Biochemist: Which surface of the bacterial transcriptional antiterminator Rof does our 73-residue minibinder cover?

The target: MVKEADGYQPIDCALHDELLARATLRRPVELSYLDEANEERTVRGRIVDVFARDRAEYLRLEGGLEVRLDKLTRLDGEKVR

The starting design: SSKRAERAARYKAEVEKLLGGDSELSSKVSDFMARAMKGEASPEEFEKLLSQISDPDTKRKLIRIYWRVLKEQ

Predicted starting complex, target first:
Amino acid sequence: MVKEADGYQPIDCALHDELLARATLRRPVELSYLDEANEERTVRGRIVDVFARDRAEYLRLEGGLEVRLDKLTRLDGEKVR
Amino acid sequence: SSKRAERAARYKAEVEKLLGGDSELSSKVSDFMARAMKGEASPEEFEKLLSQISDPDTKRKLIRIYWRVLKEQ
């Protein structure tokens, strides 16, 4: 089984820094992202980790949801791609 | 361990570059990072320290230092 994340593209350093700020300060966020069916989902919560796995970067929310960073579409109401 | 002491010294040097070696705020932030390396610090304390800084680039760099401290535990 291939464990690499196909097609991952690194996000801008500015967006990465914004995610780290919220993670380190434990600020609740509202995130929108494209799921596996390419449908936009919106969730709220605190980011508990930002990490790399299989040549891709992810965030993890409280509750266990993991979102690949290049799938994010909005952070706190602002488009990020 | 001696590796922890070396990292703490590096973090202190990084903080001093950003805030000034003779600054009370630099000392407080350096002490914060050392305590964070031991799991003895809180994000609320860090936020209070950041509130004393107006320069966004300085805040961003301090956040990166704190993140590295957290990930190295």
């Amino acid at each position: 089984m291939v464990k690499e994340a196909d097609g991952y593209q690194p996000i801008d350093c500015a967006l990465h820094d914004e995610l780290l700020a919220r993670a380190t300060l434990r600020r609740p966020v509202e995130l929108s992202y494209l799921d596996e069916a390419n449908e936009e989902r919106t969730v709220r919560g605190r980011i508990v980790d930002v990490f790399a796995r299989d040549r891709a970067e992810y965030l993890r929310l409280e509750g266990g949801l993991e979102v690949r960073l290049d799938k994010l579409t909005r952070l706190d109401g602002e488009k990020v791609r | 361990s001696s590796k922890r002491a070396e990292r703490a010294a590096r973090y202190k040097a990084e903080v001093e570059k950003l805030l000034g070696g003779d600054s009370e705020l630099s000392s407080k932030v350096s002490d914060f990072m050392a305590r964070a390396m031991k799991g003895e610090a809180s994000p609320e304390e860090f936020e209070k320290l950041l509130s004393q800084i107006s320069d966004p680039d300085t805040k961003r760099k301090l956040i990166r230092i704190y993140w590295r401290v957290l990930k190295e535990q």

Structural biologist: It covers a target helix bearing Asp17, Leu20, Ala21, Ala23, Thr24 and Leu25, the loop residues Arg26 and Arg27, and a strand at Asp49 to Phe51, using its own third and fourth helices. All structures and binding outcomes here are computed, and none has been measured.

Biochemist: I'll name binder residues first, then their target partners. Phe46 rests on Leu25, and Arg64 forms a salt bridge with Asp17. If we make p.Phe46Asp/p.Arg64His, do we lose predicted affinity?

Structural biologist: Yes, it falls sharply, and no reliable pose emerges. Putting charge beside leucine and weakening an ion pair could both contribute.

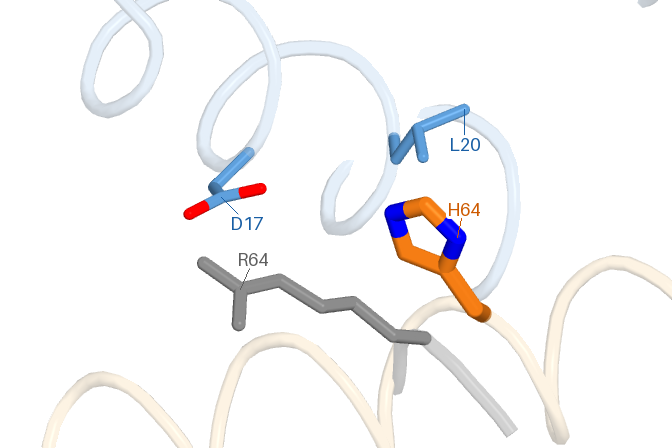
The binder's p.Arg64His near target Asp17 and Leu20, with the old side chain gray, the new orange and target residues blue. Only one of the repeated predictions is pictured each time, with dashes for its possible hydrogen bonds; the description keeps to bonds found in a majority of the models.

Biochemist: Leu19, in the first helix, has no steady target contact. Tell me plainly whether p.Leu19Phe helps or harms predicted binding.

Structural biologist: It helps, and this becomes the working design. Phe19 has no steady partner either, so contacts don't explain the gain.

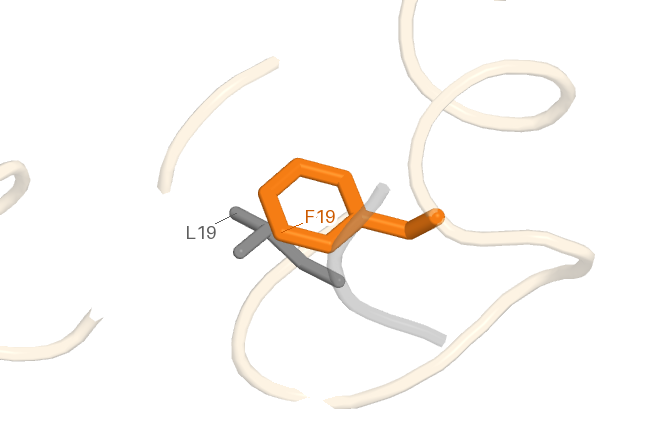
The binder's p.Leu19Phe, with no target residue close enough to draw.

Biochemist: Glu47 touches Leu25 and pairs with Arg27, while Val29 and Lys61 lack steady partners. Does p.Val29Ala/p.Glu47Ser/p.Lys61Gln enhance predicted binding?

Structural biologist: Yes, and all three edits carry forward. Ser47 only grazes Leu25 and Arg27, and the other two still lack partners. That salt bridge seems dispensable, but no single edit can take the credit.

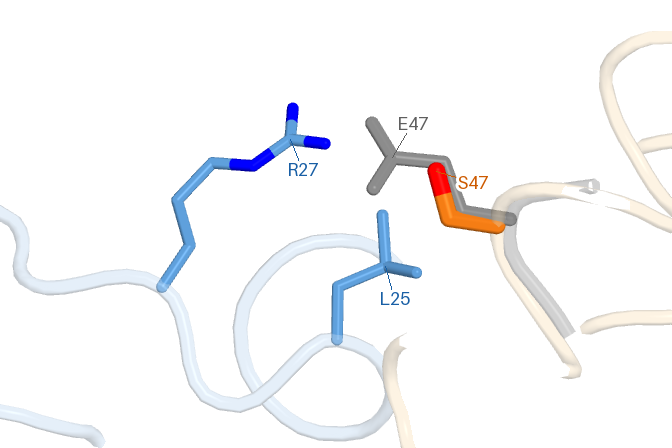
The binder's p.Glu47Ser beside target Leu25 and Arg27.

Biochemist: Arg64 pairs with Asp17. Tighter or looser predicted binding after p.Arg64Lys?

Structural biologist: Looser, so arginine stays. Lysine still makes the bridge, but arginine's broad guanidinium group may grip the carboxylate better.

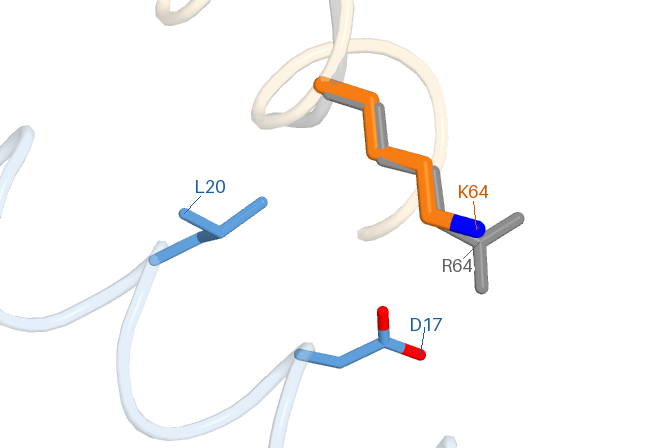
The binder's p.Arg64Lys near target Asp17 and Leu20.

Biochemist: Trp67 lies across Leu20, Ala23, Thr24, Asp49 and Val50, and Lys71 pairs with Asp49. Does p.Trp67His/p.Lys71Tyr cost predicted affinity?

Structural biologist: Yes, heavily, leaving no dependable pose. Histidine offers less nonpolar surface and tyrosine lacks the charge, so either could be responsible.

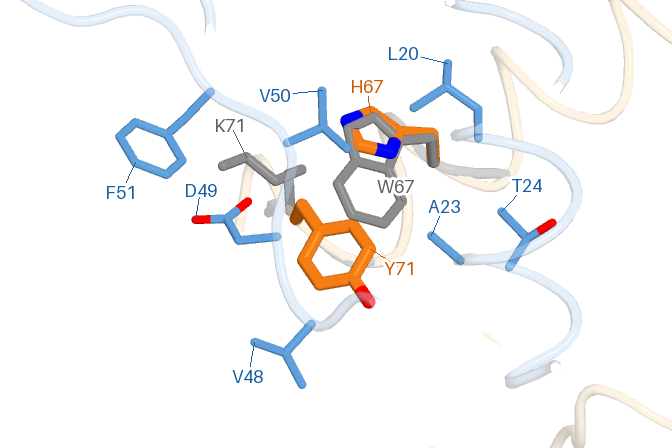
The binder's p.Trp67His/p.Lys71Tyr, overlaid on the earlier pose, near target Leu20, Thr24, Asp49 and Val50.

Biochemist: Pro43 sits against Leu25 and Arg26, Tyr66 against Thr24, and Trp67 spans helix and strand. Does p.Pro43Met/p.Tyr66His/p.Trp67Phe help or harm modelled binding?

Structural biologist: It harms it greatly, and placement becomes uncertain. Smaller rings may cover the patch around Thr24 poorly, though methionine could share the blame.

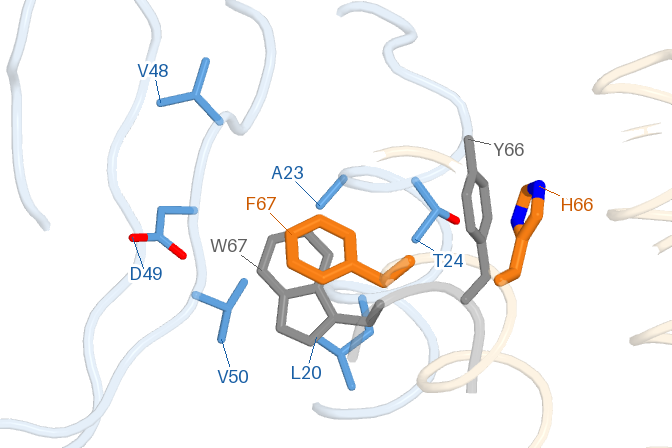
The binder's p.Tyr66His/p.Trp67Phe near target Leu20, Ala23, Thr24 and Val50.

Biochemist: Ile63 nestles against Leu20 and Ala21. Does p.Ile63Val enhance predicted binding?

Structural biologist: No, it is about unaltered, and we keep isoleucine. Valine reaches both partners, suggesting that a slightly smaller beta-branched side chain suffices.

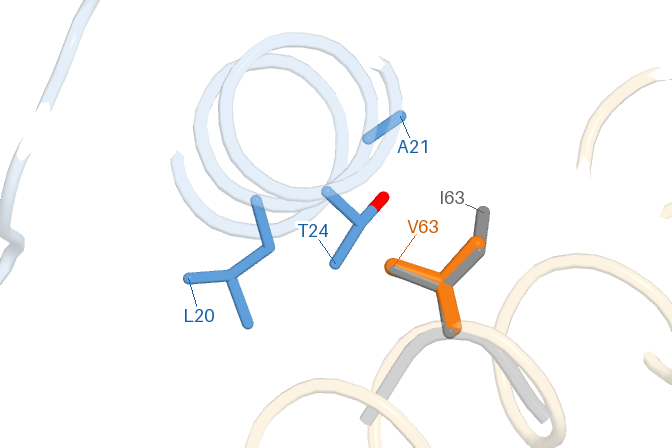
The binder's p.Ile63Val near target Leu20, Ala21 and Thr24.

Biochemist: Pro43 meets Leu25 and Arg26, Arg60 leans on Asp17, and Arg64 pairs with it. Tighter or looser in the model after p.Pro43His/p.Arg60Gln/p.Arg64Met?

Structural biologist: Much looser, without a credible pose. Removing both positive charges beside Asp17 is a plausible cause, but the proline edit may matter too.

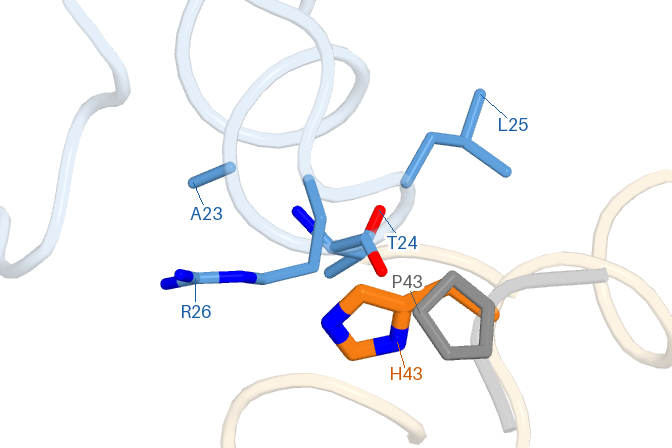
The binder's p.Pro43His, overlaid on the earlier pose, near target Leu25 and Arg26.

Biochemist: Take the same proline and the Arg64 bridge to Asp17. If we make p.Pro43Lys/p.Arg64Lys, does predicted affinity drop?

Structural biologist: Yes, steeply, and the pose is unresolved. Lys64 alone costs less, so Lys43 probably adds harm, perhaps by bringing positive charge near the target's Arg26.

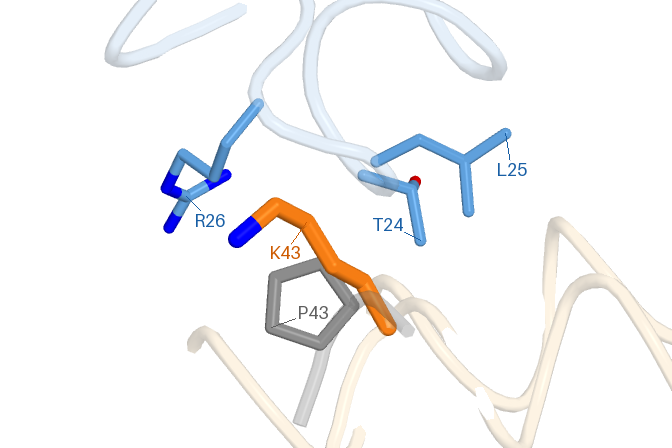
The binder's p.Pro43Lys near target Thr24, Leu25 and Arg26.

Biochemist: Arg60 lies against Asp17. Plainly, does p.Arg60Asp help or harm predicted binding?

Structural biologist: It harms it badly. The new carboxylate sits close to the target's Asp17, so repulsion likely replaces attraction.

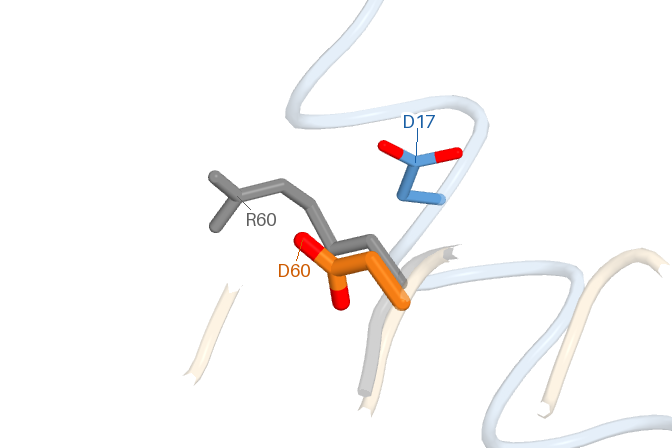
The binder's p.Arg60Asp beside target Asp17.

Biochemist: In the working design, Phe46 touches Thr24 and Leu25, Arg64 bridges to Asp17, and Leu70 rests on Thr24. Does p.Phe46Tyr/p.Arg64His/p.Leu70Gly enhance computed binding?

Structural biologist: No, it reduces it greatly. Tyr46 meets Ala21 instead, His64 has no steady partner, and Gly70's backbone hydrogen-bonds to the target's Arg26. That bond apparently cannot replace the lost packing and ion pair.

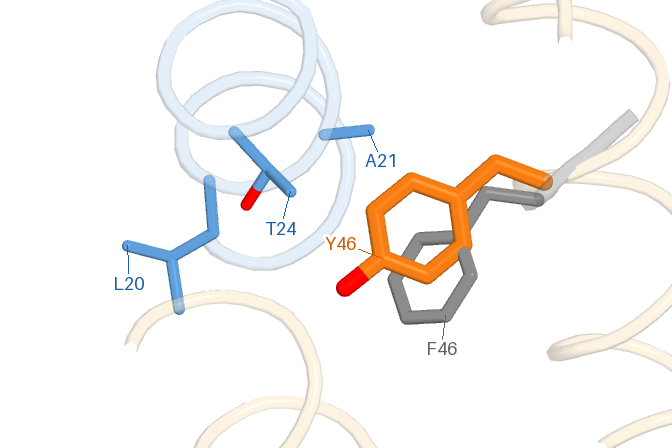
The binder's p.Phe46Tyr near target Leu20, Ala21 and Thr24, with the old binder overlaid on the new pose.

Biochemist: Phe46 covers Thr24 and Leu25, Ile63 covers Leu20 and Ala21, and Arg64 pairs with Asp17. Tighter or looser predicted binding after p.Phe46Glu/p.Ile63Leu/p.Arg64Tyr?

Structural biologist: Far looser, with no trustworthy pose. Charge on a nonpolar patch, altered branching and a missing bridge are all suspects.

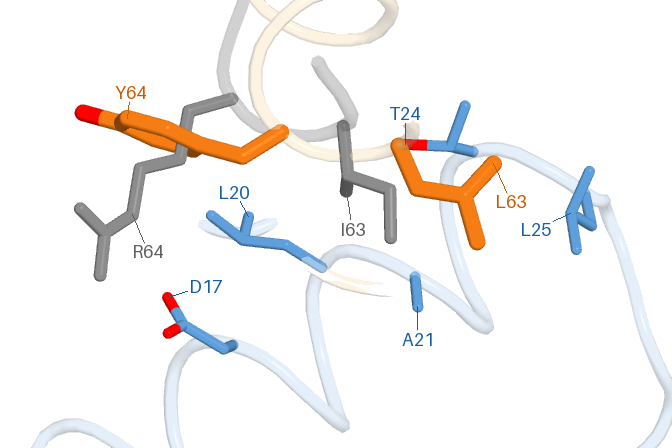
The binder's p.Ile63Leu/p.Arg64Tyr near target Asp17, Leu20 and Ala21.

Biochemist: Ser26, in the binder's second helix, has no steady partner, and Phe46 contacts Thr24 and Leu25. Do we lose predicted affinity with p.Ser26Val/p.Phe46Leu?

Structural biologist: No, we gain it, and both edits join the working design. Leu46 keeps both partners and Val26 has none, while the binder's Leu70 eases off Thr24. Leucine may fit better, or valine may act within the binder; this variant cannot separate them.

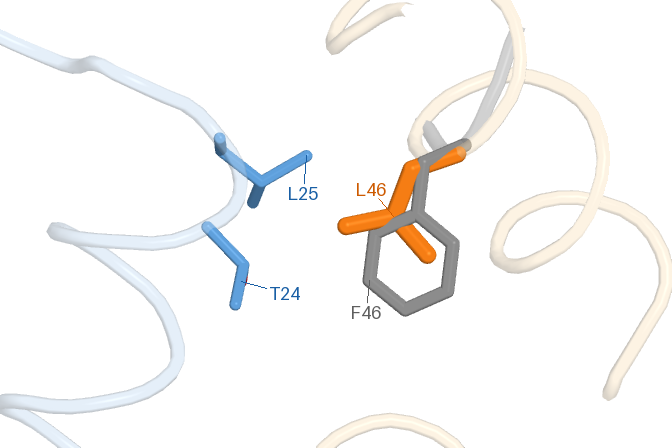
The binder's p.Phe46Leu beside target Thr24 and Leu25.

Biochemist: Leu46 now rests on Thr24 and Leu25. Does p.Leu46Ile help or harm modelled binding?

Structural biologist: It harms it, so leucine stays. The binder's Ile46, Pro43 and Leu50 all lose their packing on the target's Leu25, and its Trp67 trades packing on Thr24 for a hydrogen bond. Branching nearer the backbone probably disturbs the cluster around Leu25.

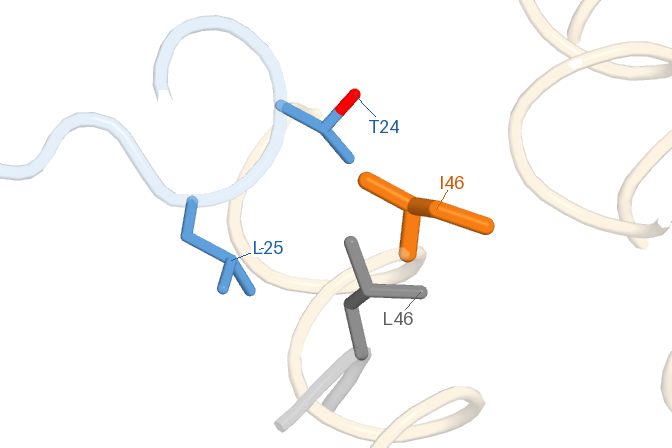
The binder's p.Leu46Ile beside target Thr24 and Leu25.

Biochemist: Leu46 touches Thr24 and Leu25, Arg60 touches Asp17, and Lys71 pairs with Asp49. Does p.Leu46Ala/p.Arg60Tyr/p.Lys71Tyr enhance predicted binding?

Structural biologist: No, it reduces it severely, and no convincing pose remains. Lost nonpolar bulk and two lost charges could each contribute.

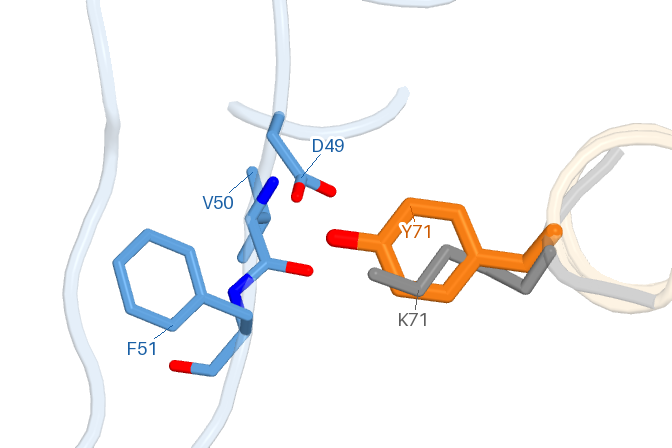
The binder's p.Lys71Tyr, overlaid on the earlier pose, near target Asp49, Val50 and Phe51.

Biochemist: Lys71 bridges to Asp49. Tighter or looser in the model after p.Lys71Tyr alone?

Structural biologist: Much looser, again with uncertain placement. The ion pair likely anchors the binder to the strand, and this edit could by itself account for the losses in both earlier variants containing it.

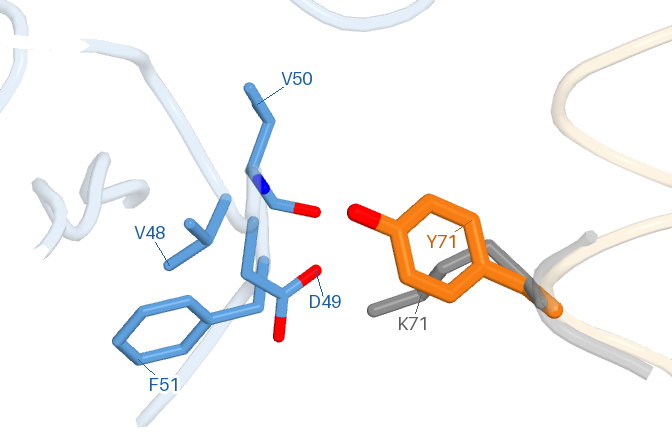
The binder's p.Lys71Tyr alone, overlaid on the earlier pose, near target Val48, Asp49 and Phe51.

Biochemist: Ile63 sits on Leu20 and Ala21. If we make p.Ile63Phe, do we lose predicted affinity?

Structural biologist: Yes, a great deal, and the binder finds no reliable position. Since valine is tolerated, the ring is probably too bulky against the target helix.

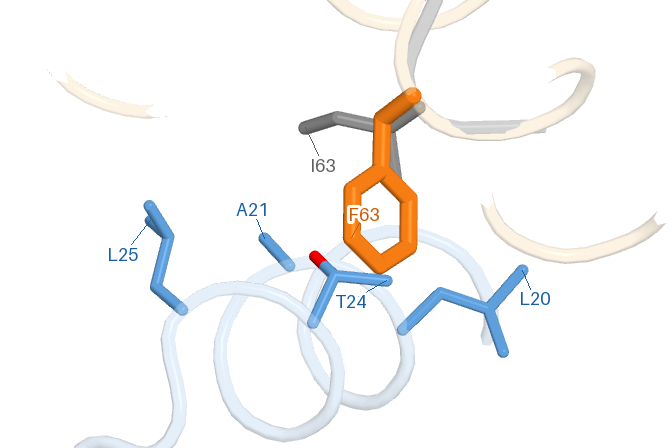
The binder's p.Ile63Phe, overlaid on the earlier pose, near target Leu20, Ala21 and Thr24.

Biochemist: Leu70 now only brushes Thr24. Tell me whether p.Leu70Gln helps or harms predicted binding.

Structural biologist: It harms it greatly, leaving the pose in doubt. So faint a contact doesn't explain that; leucine may support the binder's own packing.

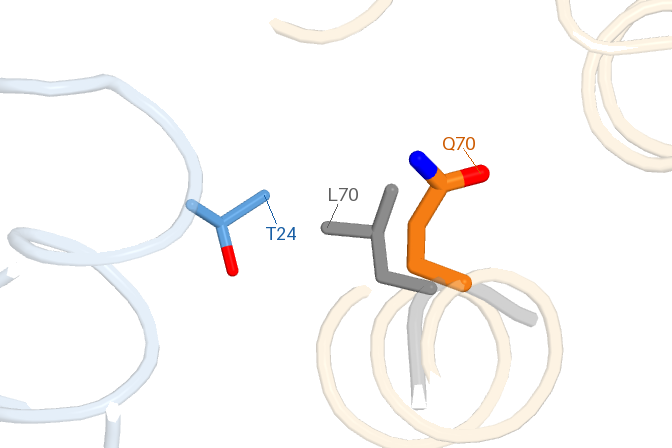
The binder's p.Leu70Gln near target Thr24.

Biochemist: Leu46 meets Thr24 and Leu25, and Arg64 pairs with Asp17. Does p.Leu46Ala/p.Arg64Glu enhance computed binding?

Structural biologist: No, it reduces it sharply. The binder sits differently, with Ala46 on the target's Ala21 and Leu25, and Glu64 without a steady partner. Charge reversal and lost bulk may both drive the shift.

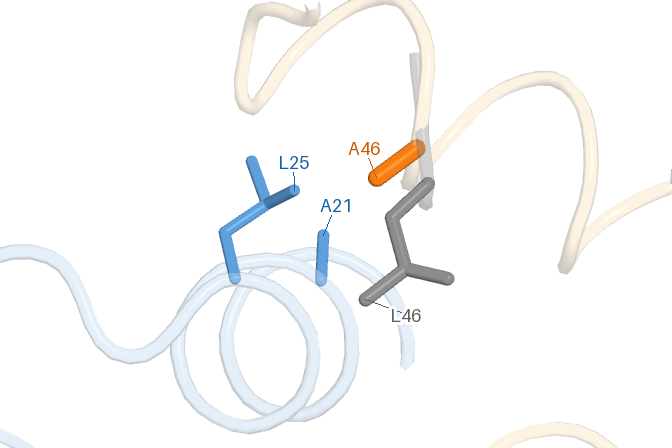
The binder's p.Leu46Ala near target Ala21 and Leu25, with the old binder overlaid on the new pose.

Biochemist: Which design comes out best overall?

Structural biologist: The working design, carrying p.Leu19Phe/p.Ser26Val/p.Val29Ala/p.Phe46Leu/p.Glu47Ser/p.Lys61Gln. It is predicted to bind far better than the start, with a confidently modelled interface.

Its sequence: SSKRAERAARYKAEVEKLFGGDSELVSKASDFMARAMKGEASPEELSKLLSQISDPDTKRQLIRIYWRVLKEQ

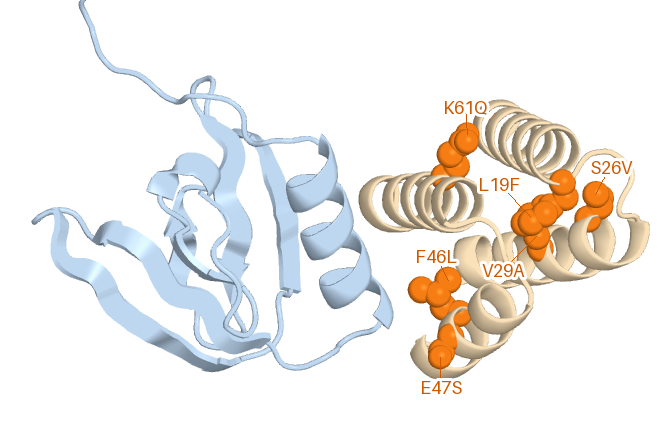
The final complex, with the target pale blue, the binder pale orange and side chains differing from the start as orange spheres.

Biochemist: So what does this target want from a binder?

Structural biologist: The predictions favor a nonpolar center flanked by positive charges. The binder's Pro43, Leu46 and Leu50 gather around the target's Leu25. Isoleucine or valine at binder position 63 fits against Leu20 and Ala21, Tyr66 covers Thr24, and Trp67 spans the target's helix and strand, though neither aromatic is varied alone. On the flanks, the binder's Arg60 and Arg64 face Asp17, and its Lys71 pairs with Asp49. Binder position 70 is best left as leucine, while a bridge to the target's Arg27 appears optional.

In the binder, the predictions argue against acidic residues facing the target's Asp17, lysine at 64, isoleucine at 46, phenylalanine at 63, glutamine at 70 and tyrosine at 71.